A strongly acidic surface with a small greasy patch poses a double problem for a binder: it has to cover nonpolar side chains while making up for the water it strips from nearby carboxylates. This largely helical site on the bacterial ribonuclease VapC is such a surface, with a couple of arginines mixed in. The binder is a nanobody. Every structure and every verdict on binding here comes from computation, not measurement.

The target sequence: MSAEPWFVDTNVLVYIFDDDSPRKQKVARELLDEEADRIVLSTQVLSEFYVTVTRKLARPLSTDRAIEALDALCDLPIHTLGTEVVRLAVRRSARSQVSYWDALIIETALAAGATVLLTEDLQDGQKFGDLRVANPLLGRPT

The starting nanobody: QVQLVESGGGLVQAGGSLRLSCAASGSIRNFLGLGWYRQAPGKQRELVAAIHINGDYEYADSVKGRFTLSRDNAKNTVYLQMNSLKPEDTAVYYCNVRRSGRYWGQGTQVTVSS

The two are predicted to dock like this:
């Protein structure tokens, strides 16, 4: 079945490796296992992922483990951030109450062609054009 | 793309053991997931054992304690040690690797006689 792309925010990927949050870990792991063929990421998400899993988890990954995980994630479609996405994000944050960093994720997901943005950090069900925000901890998007 | 070659299947009496092998054409350190599925005649393919991206192992309830998944990264090979085999374990066993897509071997038949 052809799948519409889902853009996954950094925190959702990080939960897969967060042994201190076993419920969130299970949800995120199952999302990756079951929906990988529709998942898209970005170069920013990969960068933030590496820093977070090596430096910010209560039980950080070793560099070797983080490199292995990163290399595996690079098998997914990866959107490279260009200057146009940055400019769109600046304009969105200037005209709305969305922070620049949230605007950047939104504009990146749109540029990657995603119809769903999976994140905890925005309101579940909120829409930005053809993009819908879904919190995967509240259930799978429809 | 990834090529997978399974071996080690065959006929064995109930209570016996088999070790399945799956040789991959590339590194198995960097897959999104690795494991084994099985399909009995007239049934849907089901998960048997998997290694997830975070390093956790998952086993179907029906095989826990009897089957052990392992890998040898230097040989790019995934193993399934199957002990205490039952007639219900009779199926075609498929190696599975997930990267940008799902890749399957041709399958190896396991038949457990009573």
């Amino acid at each position: 079945m052809s799948a519409e792309p889902w853009f996954v925010d950094t925190n959702v990927l990080v939960y897969i490796f967060d042994d201190d949050s076993p419920r969130k870990q299970k949800v995120a792991r199952e999302l990756l296992d079951e929906e990988a063929d529709r998942i898209v990421l970005s170069t920013q998400v990969l960068s933030e992922f590496y820093v977070t899993v090596t430096r910010k988890l209560a039980r950080p990954l070793s560099t070797d483990r983080a490199i292995e995980a990163l290399d595996a994630l690079c098998d997914l479609p990866i959107h490279t951030l260009g200057t146009e996405v940055v400019r769109l994000a600046v304009r969105r944050s200037a005209r709305s109450q969305v922070s620049y960093w949230d605007a950047l994720i939104i504009e990146t997901a749109l540029a990657a062609g995603a119809t769903v943005l999976l994140t905890e950090d925005l309101q579940d069900g909120q829409k930005f054009g053809d993009l819908r925000v879904a919190n995967p901890l509240l259930g799978r998007p429809t | 793309q990834v090529q997978l070659v399974e071996s080690g299947g065959g006929l064995v009496q109930a209570g016996g053991s088999l070790r399945l092998s799956c040789a991959a054409s590339g590194s198995i350190r960097n897959f999104l997931g690795l494991g084994w599925y099985r399909q009995a005649p007239g049934k849907q393919r089901e998960l048997v054992a998997a290694i997830h991206i975070n390093g956790d192992y998952e086993y179907a309830d029906s095989v826990k304690g009897r089957f052990t998944l392992s890998r040898d990264n230097a040989k790019n090979t995934v193993y399934l040690q199957m002990n205490s085999l039952k007639p219900e374990d009779t199926a075609v066993y498929y190696c599975n690797v997930r990267r940008s897509g799902r890749y399957w071997g041709q399958g190896t038949q396991v038949t457990v006689s009573s």

Numbering runs sequentially along each chain, without an antibody scheme. Each variant is made from, and compared with, the best design so far, called the template. Residues belong to the nanobody unless marked as the target's or VapC's.

What does N54F+G55P do in CDR2? N54 rests on target I16 and F17 and hydrogen bonds with target I16 and R65, while G55 only grazes that arginine.

Prediction: This is a far poorer predicted binder, with no reliable pose. Phenylalanine cannot make asparagine's side-chain hydrogen bonds and proline restricts the backbone, so either could upset the loop.

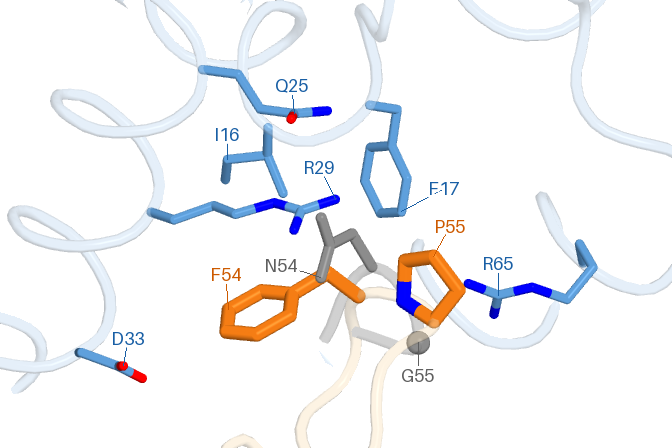
N54F+G55P near target I16, F17 and R65, with old side chains gray, new ones orange and target residues blue. Only one of the repeated predictions is pictured each time, with dashes for its possible hydrogen bonds; the discussion ignores those that don't recur across predictions.

How does R29E+L32K fare in CDR1? R29 forms a salt bridge with target E68, and L32 lies against target A72, L73 and L76.

Prediction: Predicted affinity falls sharply, and the nanobody cannot be placed with confidence. An acid facing an acid and a charge on a nonpolar patch are both plausible causes.

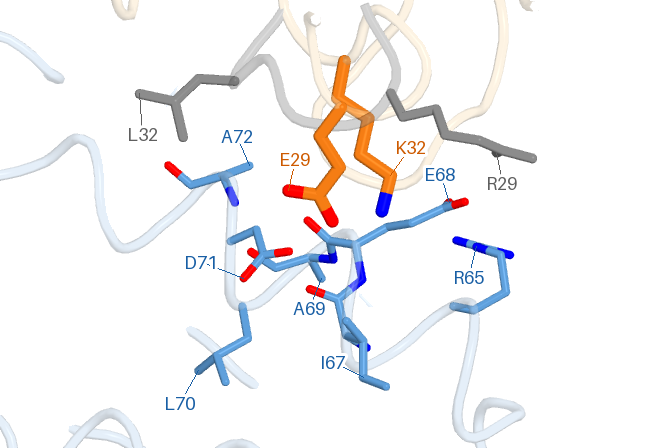
R29E+L32K laid onto the template's pose, near target E68, D71 and A72.

What about G55L+R98H? G55 hardly reaches target R65, whereas R98 in CDR3 forms a salt bridge with target D33 and hydrogen bonds to its backbone.

Prediction: The pair is predicted to improve binding and becomes the template. L55 packs against target R65, although N54 loses its hydrogen bond there and L32 leaves target L73. H98 only brushes target L32, D33 and A36. The new leucine packing may outweigh these losses, but neither mutation is tested alone.

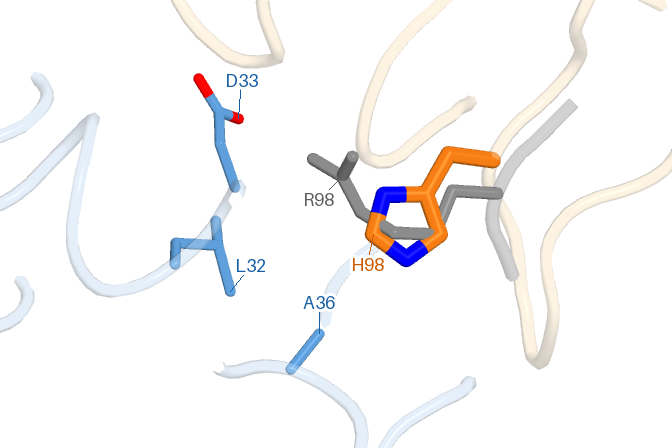
R98H beside target L32, D33 and A36.

What follows from R99Y+S100M in CDR3? Both original residues meet target D75, R99 through a salt bridge and S100 through packing.

Prediction: Binding is predicted to weaken greatly, and no dependable complex emerges. The loop gives up a positive charge beside an acid and takes on bulk at position 100, and either may matter.

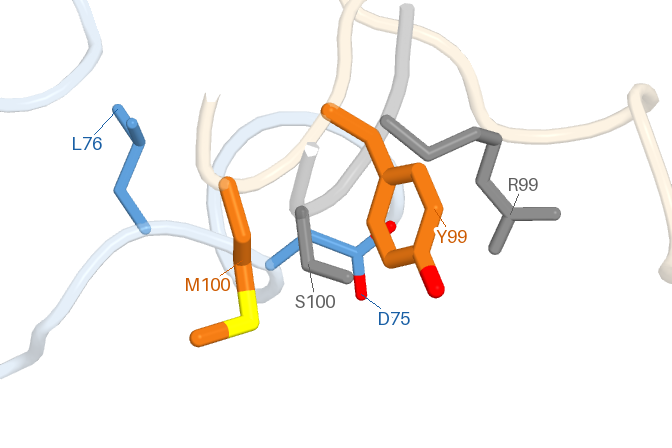
R99Y+S100M beside target D75 and L76.

How does the interface respond to H52E+R99S? H52 in CDR2 leans on target R29 and hydrogen bonds to target D33, while R99 pairs with target D75.

Prediction: The variant is a much poorer predicted binder, without a trustworthy pose. Both mutations make the nanobody more negative, which probably suits this acidic surface badly.

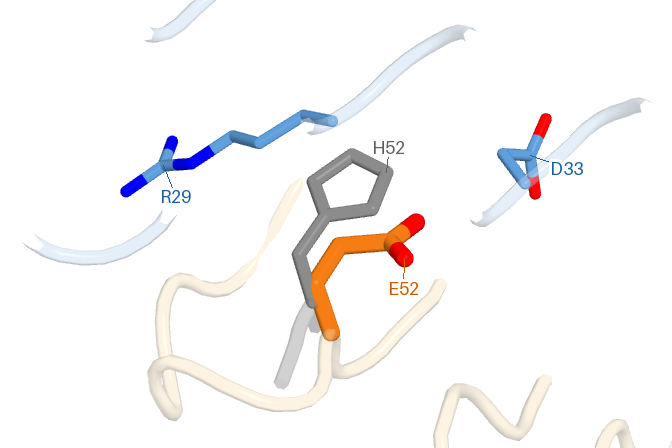
H52E beside target R29 and D33.

What happens with I53Y+S100N? I53 in CDR2 nestles among target F17, L32, A72 and L73, its backbone hydrogen bonded to target R65. S100 touches target D75.

Prediction: Predicted affinity drops steeply. The pose is too uncertain to read, though tyrosine may be too large or too polar for this hydrophobic pocket.

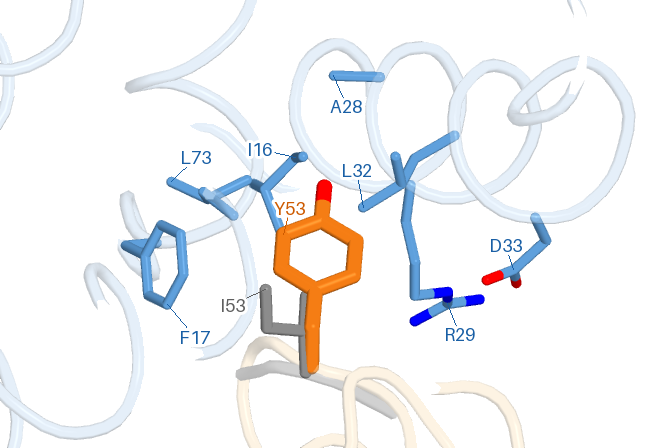
I53Y laid onto the template's pose, among target F17, L32 and L73.

What does N30H+G33K bring to CDR1? N30 sits against target D71 and A72, and G33 has no consistent contact.

Prediction: This is a better predicted binder, and both mutations are carried forward. H30 extends its packing to target E68, K33 makes a salt bridge with target D33, and R102 trades a hydrogen bond to that residue's backbone for a salt bridge with target D37. Pairing more of the acids likely helps.

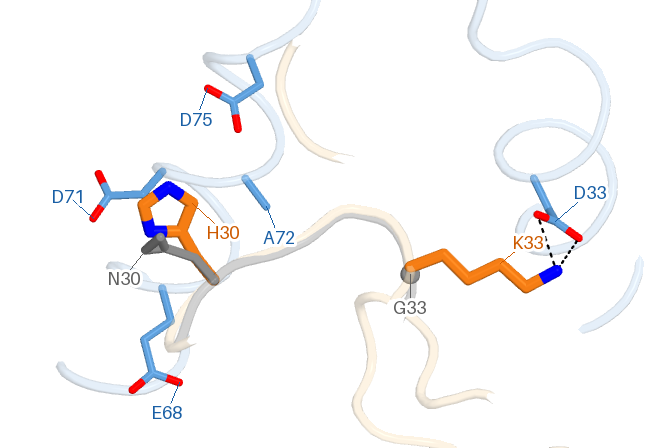
N30H+G33K with target D33, E68, D71 and A72.

How much do I53L+S100V matter? I53 occupies the pocket lined by target F17, L32, A72 and L73, and S100 lies against target D75.

Prediction: They are predicted to impair binding severely. L53 keeps target F17 but exchanges the other pocket contacts for target I16 and A69. V100 still touches target D75, while CDR1 loses contact with target E68 and L76. Leucine is an isomer of isoleucine, so the pocket may be sensitive to branching, though the lost serine hydroxyl could also count.

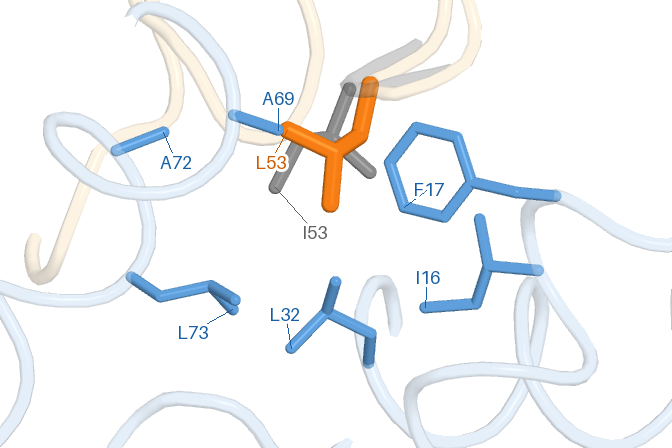
I53L among target I16, F17, L32, A69, A72 and L73.

What if H30K+K33N moves the lysine along CDR1? H30 covers target E68, D71 and A72, and K33 pairs with target D33.

Prediction: Predicted affinity falls. K30 finds a salt bridge with target D75, but N33 scarcely reaches target D33, and R102 loses its bridge to target D37. A second partner for an acid already served by R99 seems a poor exchange.

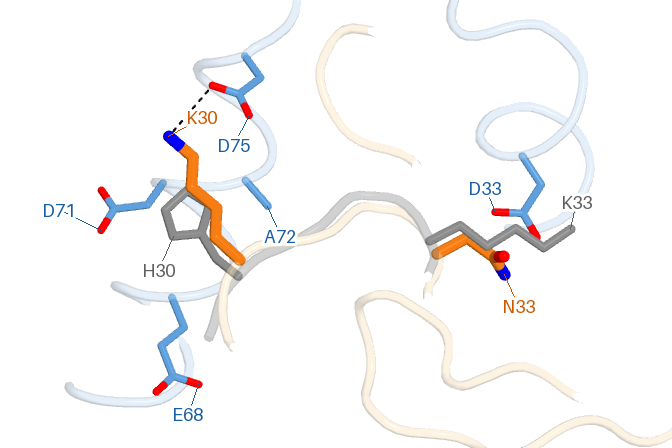
H30K+K33N with target D33, D71, A72 and D75.

Where does R29S+R99H lead? In this template R29 only skims target E68, while R99 holds its salt bridge with target D75.

Prediction: The result is a far poorer predicted binder. S29 remains marginal, and H99 hydrogen bonds to target D75 without forming a salt bridge. Removing two positive charges probably reduces attraction to the site.

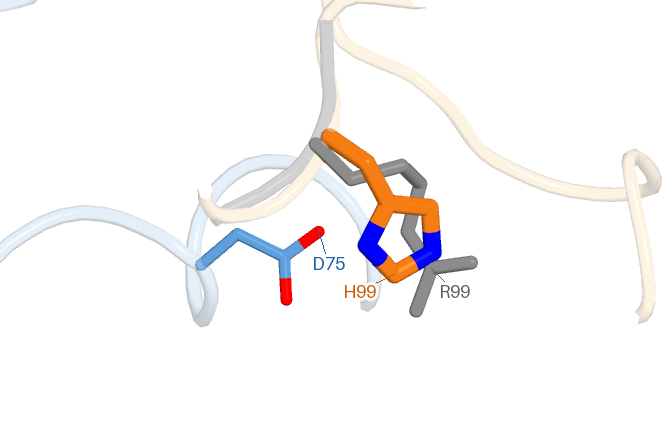
R99H beside target D75.

What is the effect of H30Y+R99M? H30 contacts target E68, D71 and A72, and R99 offsets the charge of target D75.

Prediction: The mutations are predicted to weaken binding greatly. Y30 retains target D71 and A72 but not E68, and M99 makes only glancing contact with target D75. Methionine has much of arginine's length and none of its charge, which may be the trouble.

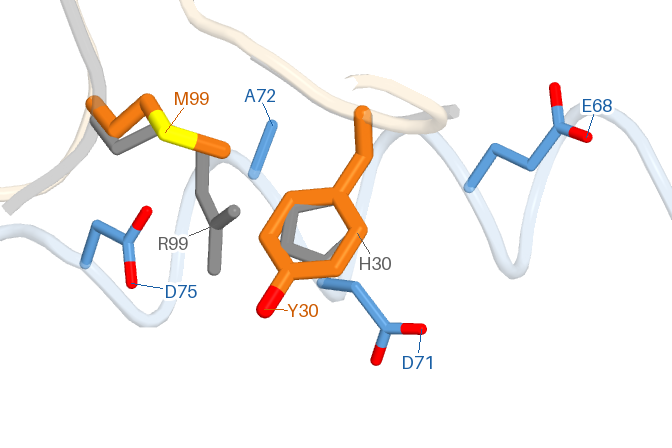
H30Y+R99M with target E68, D71, A72 and D75.

How does K33H+R99S compare? K33 and R99 form salt bridges with target D33 and D75, respectively.

Prediction: It is a poorer predicted binder. Both new residues hardly meet their acids. H52 gains a hydrogen bond to target D33, apparently too little to replace the charge pairs.

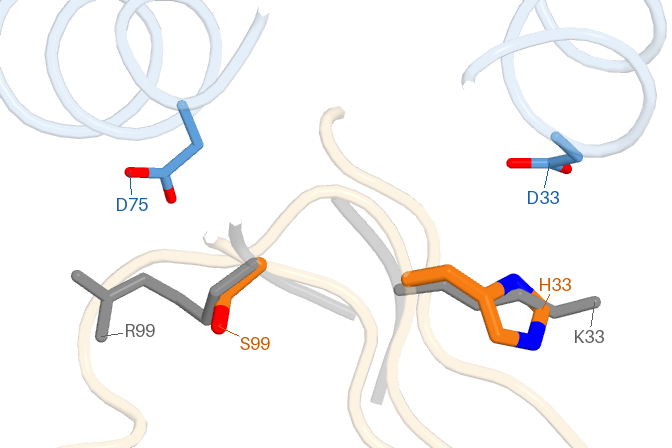
K33H+R99S beside target D33 and D75.

What comes of F31L+L32Q in CDR1? F31 just reaches target A72, while the nanobody's L32 packs against target L32, A72 and L76.

Prediction: Predicted affinity plunges, leaving no credible pose. Glutamine puts a polar amide against nonpolar neighbours, and F31 might support the loop's shape, a role its target contacts cannot reveal.

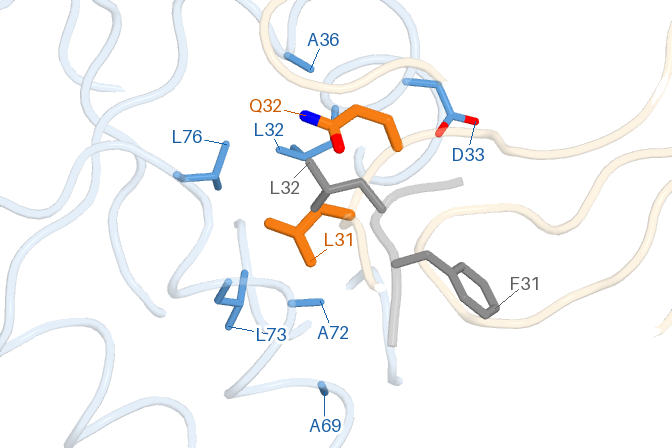
F31L+L32Q near target L32, A72 and L76.

And H30M+K33G? H30 spans target E68, D71 and A72, and K33 bridges to target D33.

Prediction: This pair is predicted to impair binding. M30 touches only target D71, G33 makes no lasting contact, and R102 lets go of target D37. This largely undoes the contacts gained with N30H+G33K, again without separating the two positions.

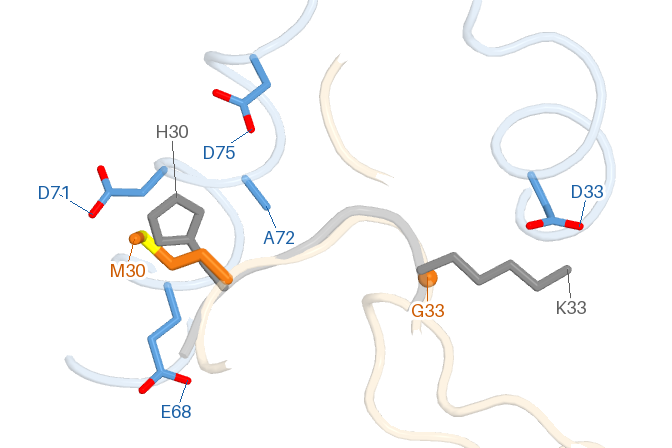
H30M+K33G with target D33, E68, D71 and A72.

What does CDR2 make of I53F+L55N? I53 fills the hydrophobic pocket and hydrogen bonds through its backbone to target R65, on which L55 rests.

Prediction: Binding is predicted to weaken. F53 adds target I16 and A69 to its contacts but loses the backbone hydrogen bond, while N55 stays against target R65. The ring may displace the loop, or asparagine may cover the arginine less well than leucine does.

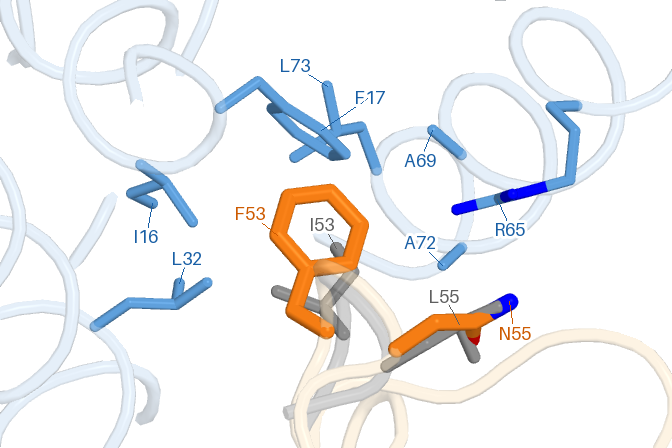
I53F+L55N with target I16, F17, R65, A69 and L73.

How does L32F+N54D turn out? The nanobody's L32 touches target L32, A72 and L76. N54 lies on target I16 and F17, hydrogen bonding to the former's backbone.

Prediction: Predicted affinity falls. F32 swaps target A72 for A36. D54 gains a salt bridge with target R29 and a backbone hydrogen bond to target R65, but loses the bond to target I16 and sits near target D19. Repulsion between the acids may offset the gains.

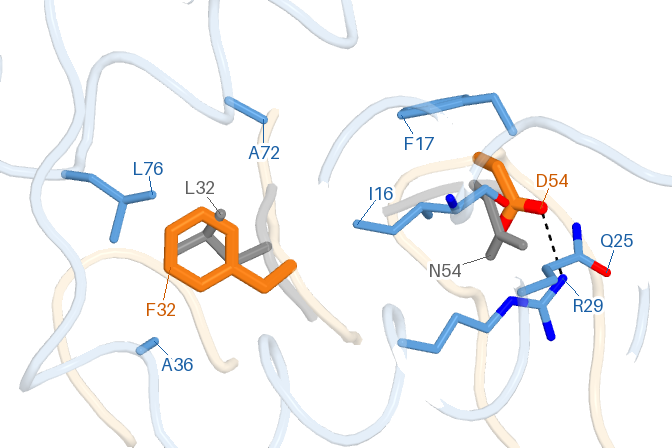
L32F+N54D with target I16, F17, R29, A36 and L76.

What changes with N54T+R99N? N54 hydrogen bonds to the backbone of target I16, and R99 pairs with target D75.

Prediction: This is a much poorer predicted binder. T54 packs against target I16, F17 and R29 and bonds through its backbone to target R65, but the hydrogen bond to target I16 is gone. N99 scarcely meets target D75. Either missing polar link could contribute.

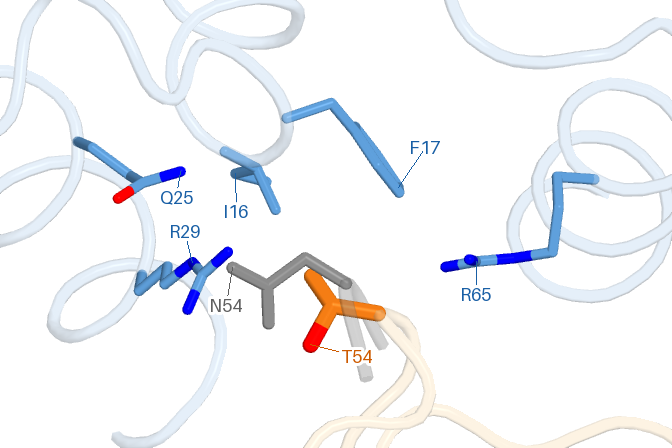
N54T among target I16, F17, R29 and R65.

What results from H98R+R99Q in CDR3? H98 only brushes target A36 and D37, while R99 has its salt bridge with target D75.

Prediction: Predicted affinity rises, and the variant becomes the template. R98 forms a salt bridge with target D37, packs against target D33 and A36, and hydrogen bonds to the backbone of target D33 and E34. Q99 makes little contact, but S100 now hydrogen bonds to target D75. This network seems to repay both the lost bridge and some lost packing by the nanobody's L32 and I53.

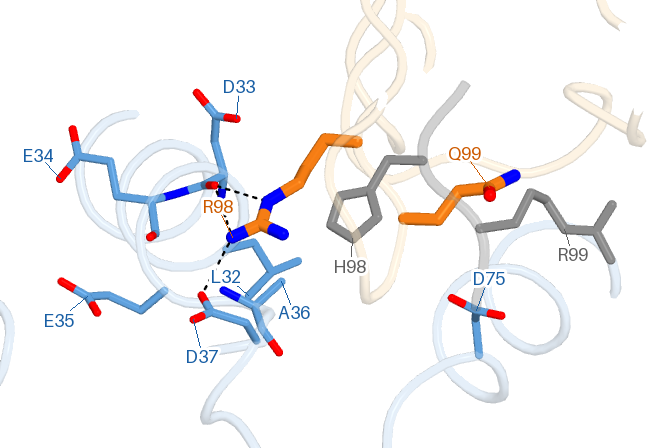
H98R+R99Q with target D33, E34, A36, D37 and D75.

That template is the best design overall and a far better predicted binder than the start, with a confidently modelled interface. It carries N30H+G33K+G55L+R99Q, position 98 having returned to arginine.

The final sequence: QVQLVESGGGLVQAGGSLRLSCAASGSIRHFLKLGWYRQAPGKQRELVAAIHINLDYEYADSVKGRFTLSRDNAKNTVYLQMNSLKPEDTAVYYCNVRQSGRYWGQGTQVTVSS

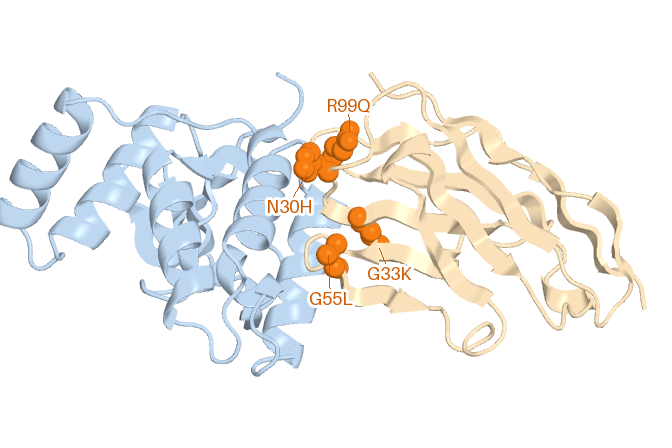
The final complex, with VapC pale blue, the nanobody pale orange and side chains that differ from the start as orange spheres.

Against this target, the predictions favor a closely fitted hydrophobic centre ringed by positive charges and hydrogen bond donors. Because the mutations come in pairs, each position's role is an inference. In CDR2, they favor isoleucine at 53 against target F17, A72 and L73, asparagine at 54 to bond with the backbone of target I16, and leucine at 55 over target R65. In CDR1, they favor histidine at 30, leucine at 32, and basic residues at 29 and 33 facing target E68 and D33.

CDR3 appears to want an arginine at 98 or 99. Every variant with neither is a poorer predicted binder, while the best design uses R98 to reach target D37 and leaves target D75 to the small, polar S100. The changes to avoid, on these predictions, are new acids near the target's acids, polar residues at 32, reshaped side chains at 53, and the removal of a salt bridge with nothing to take its place.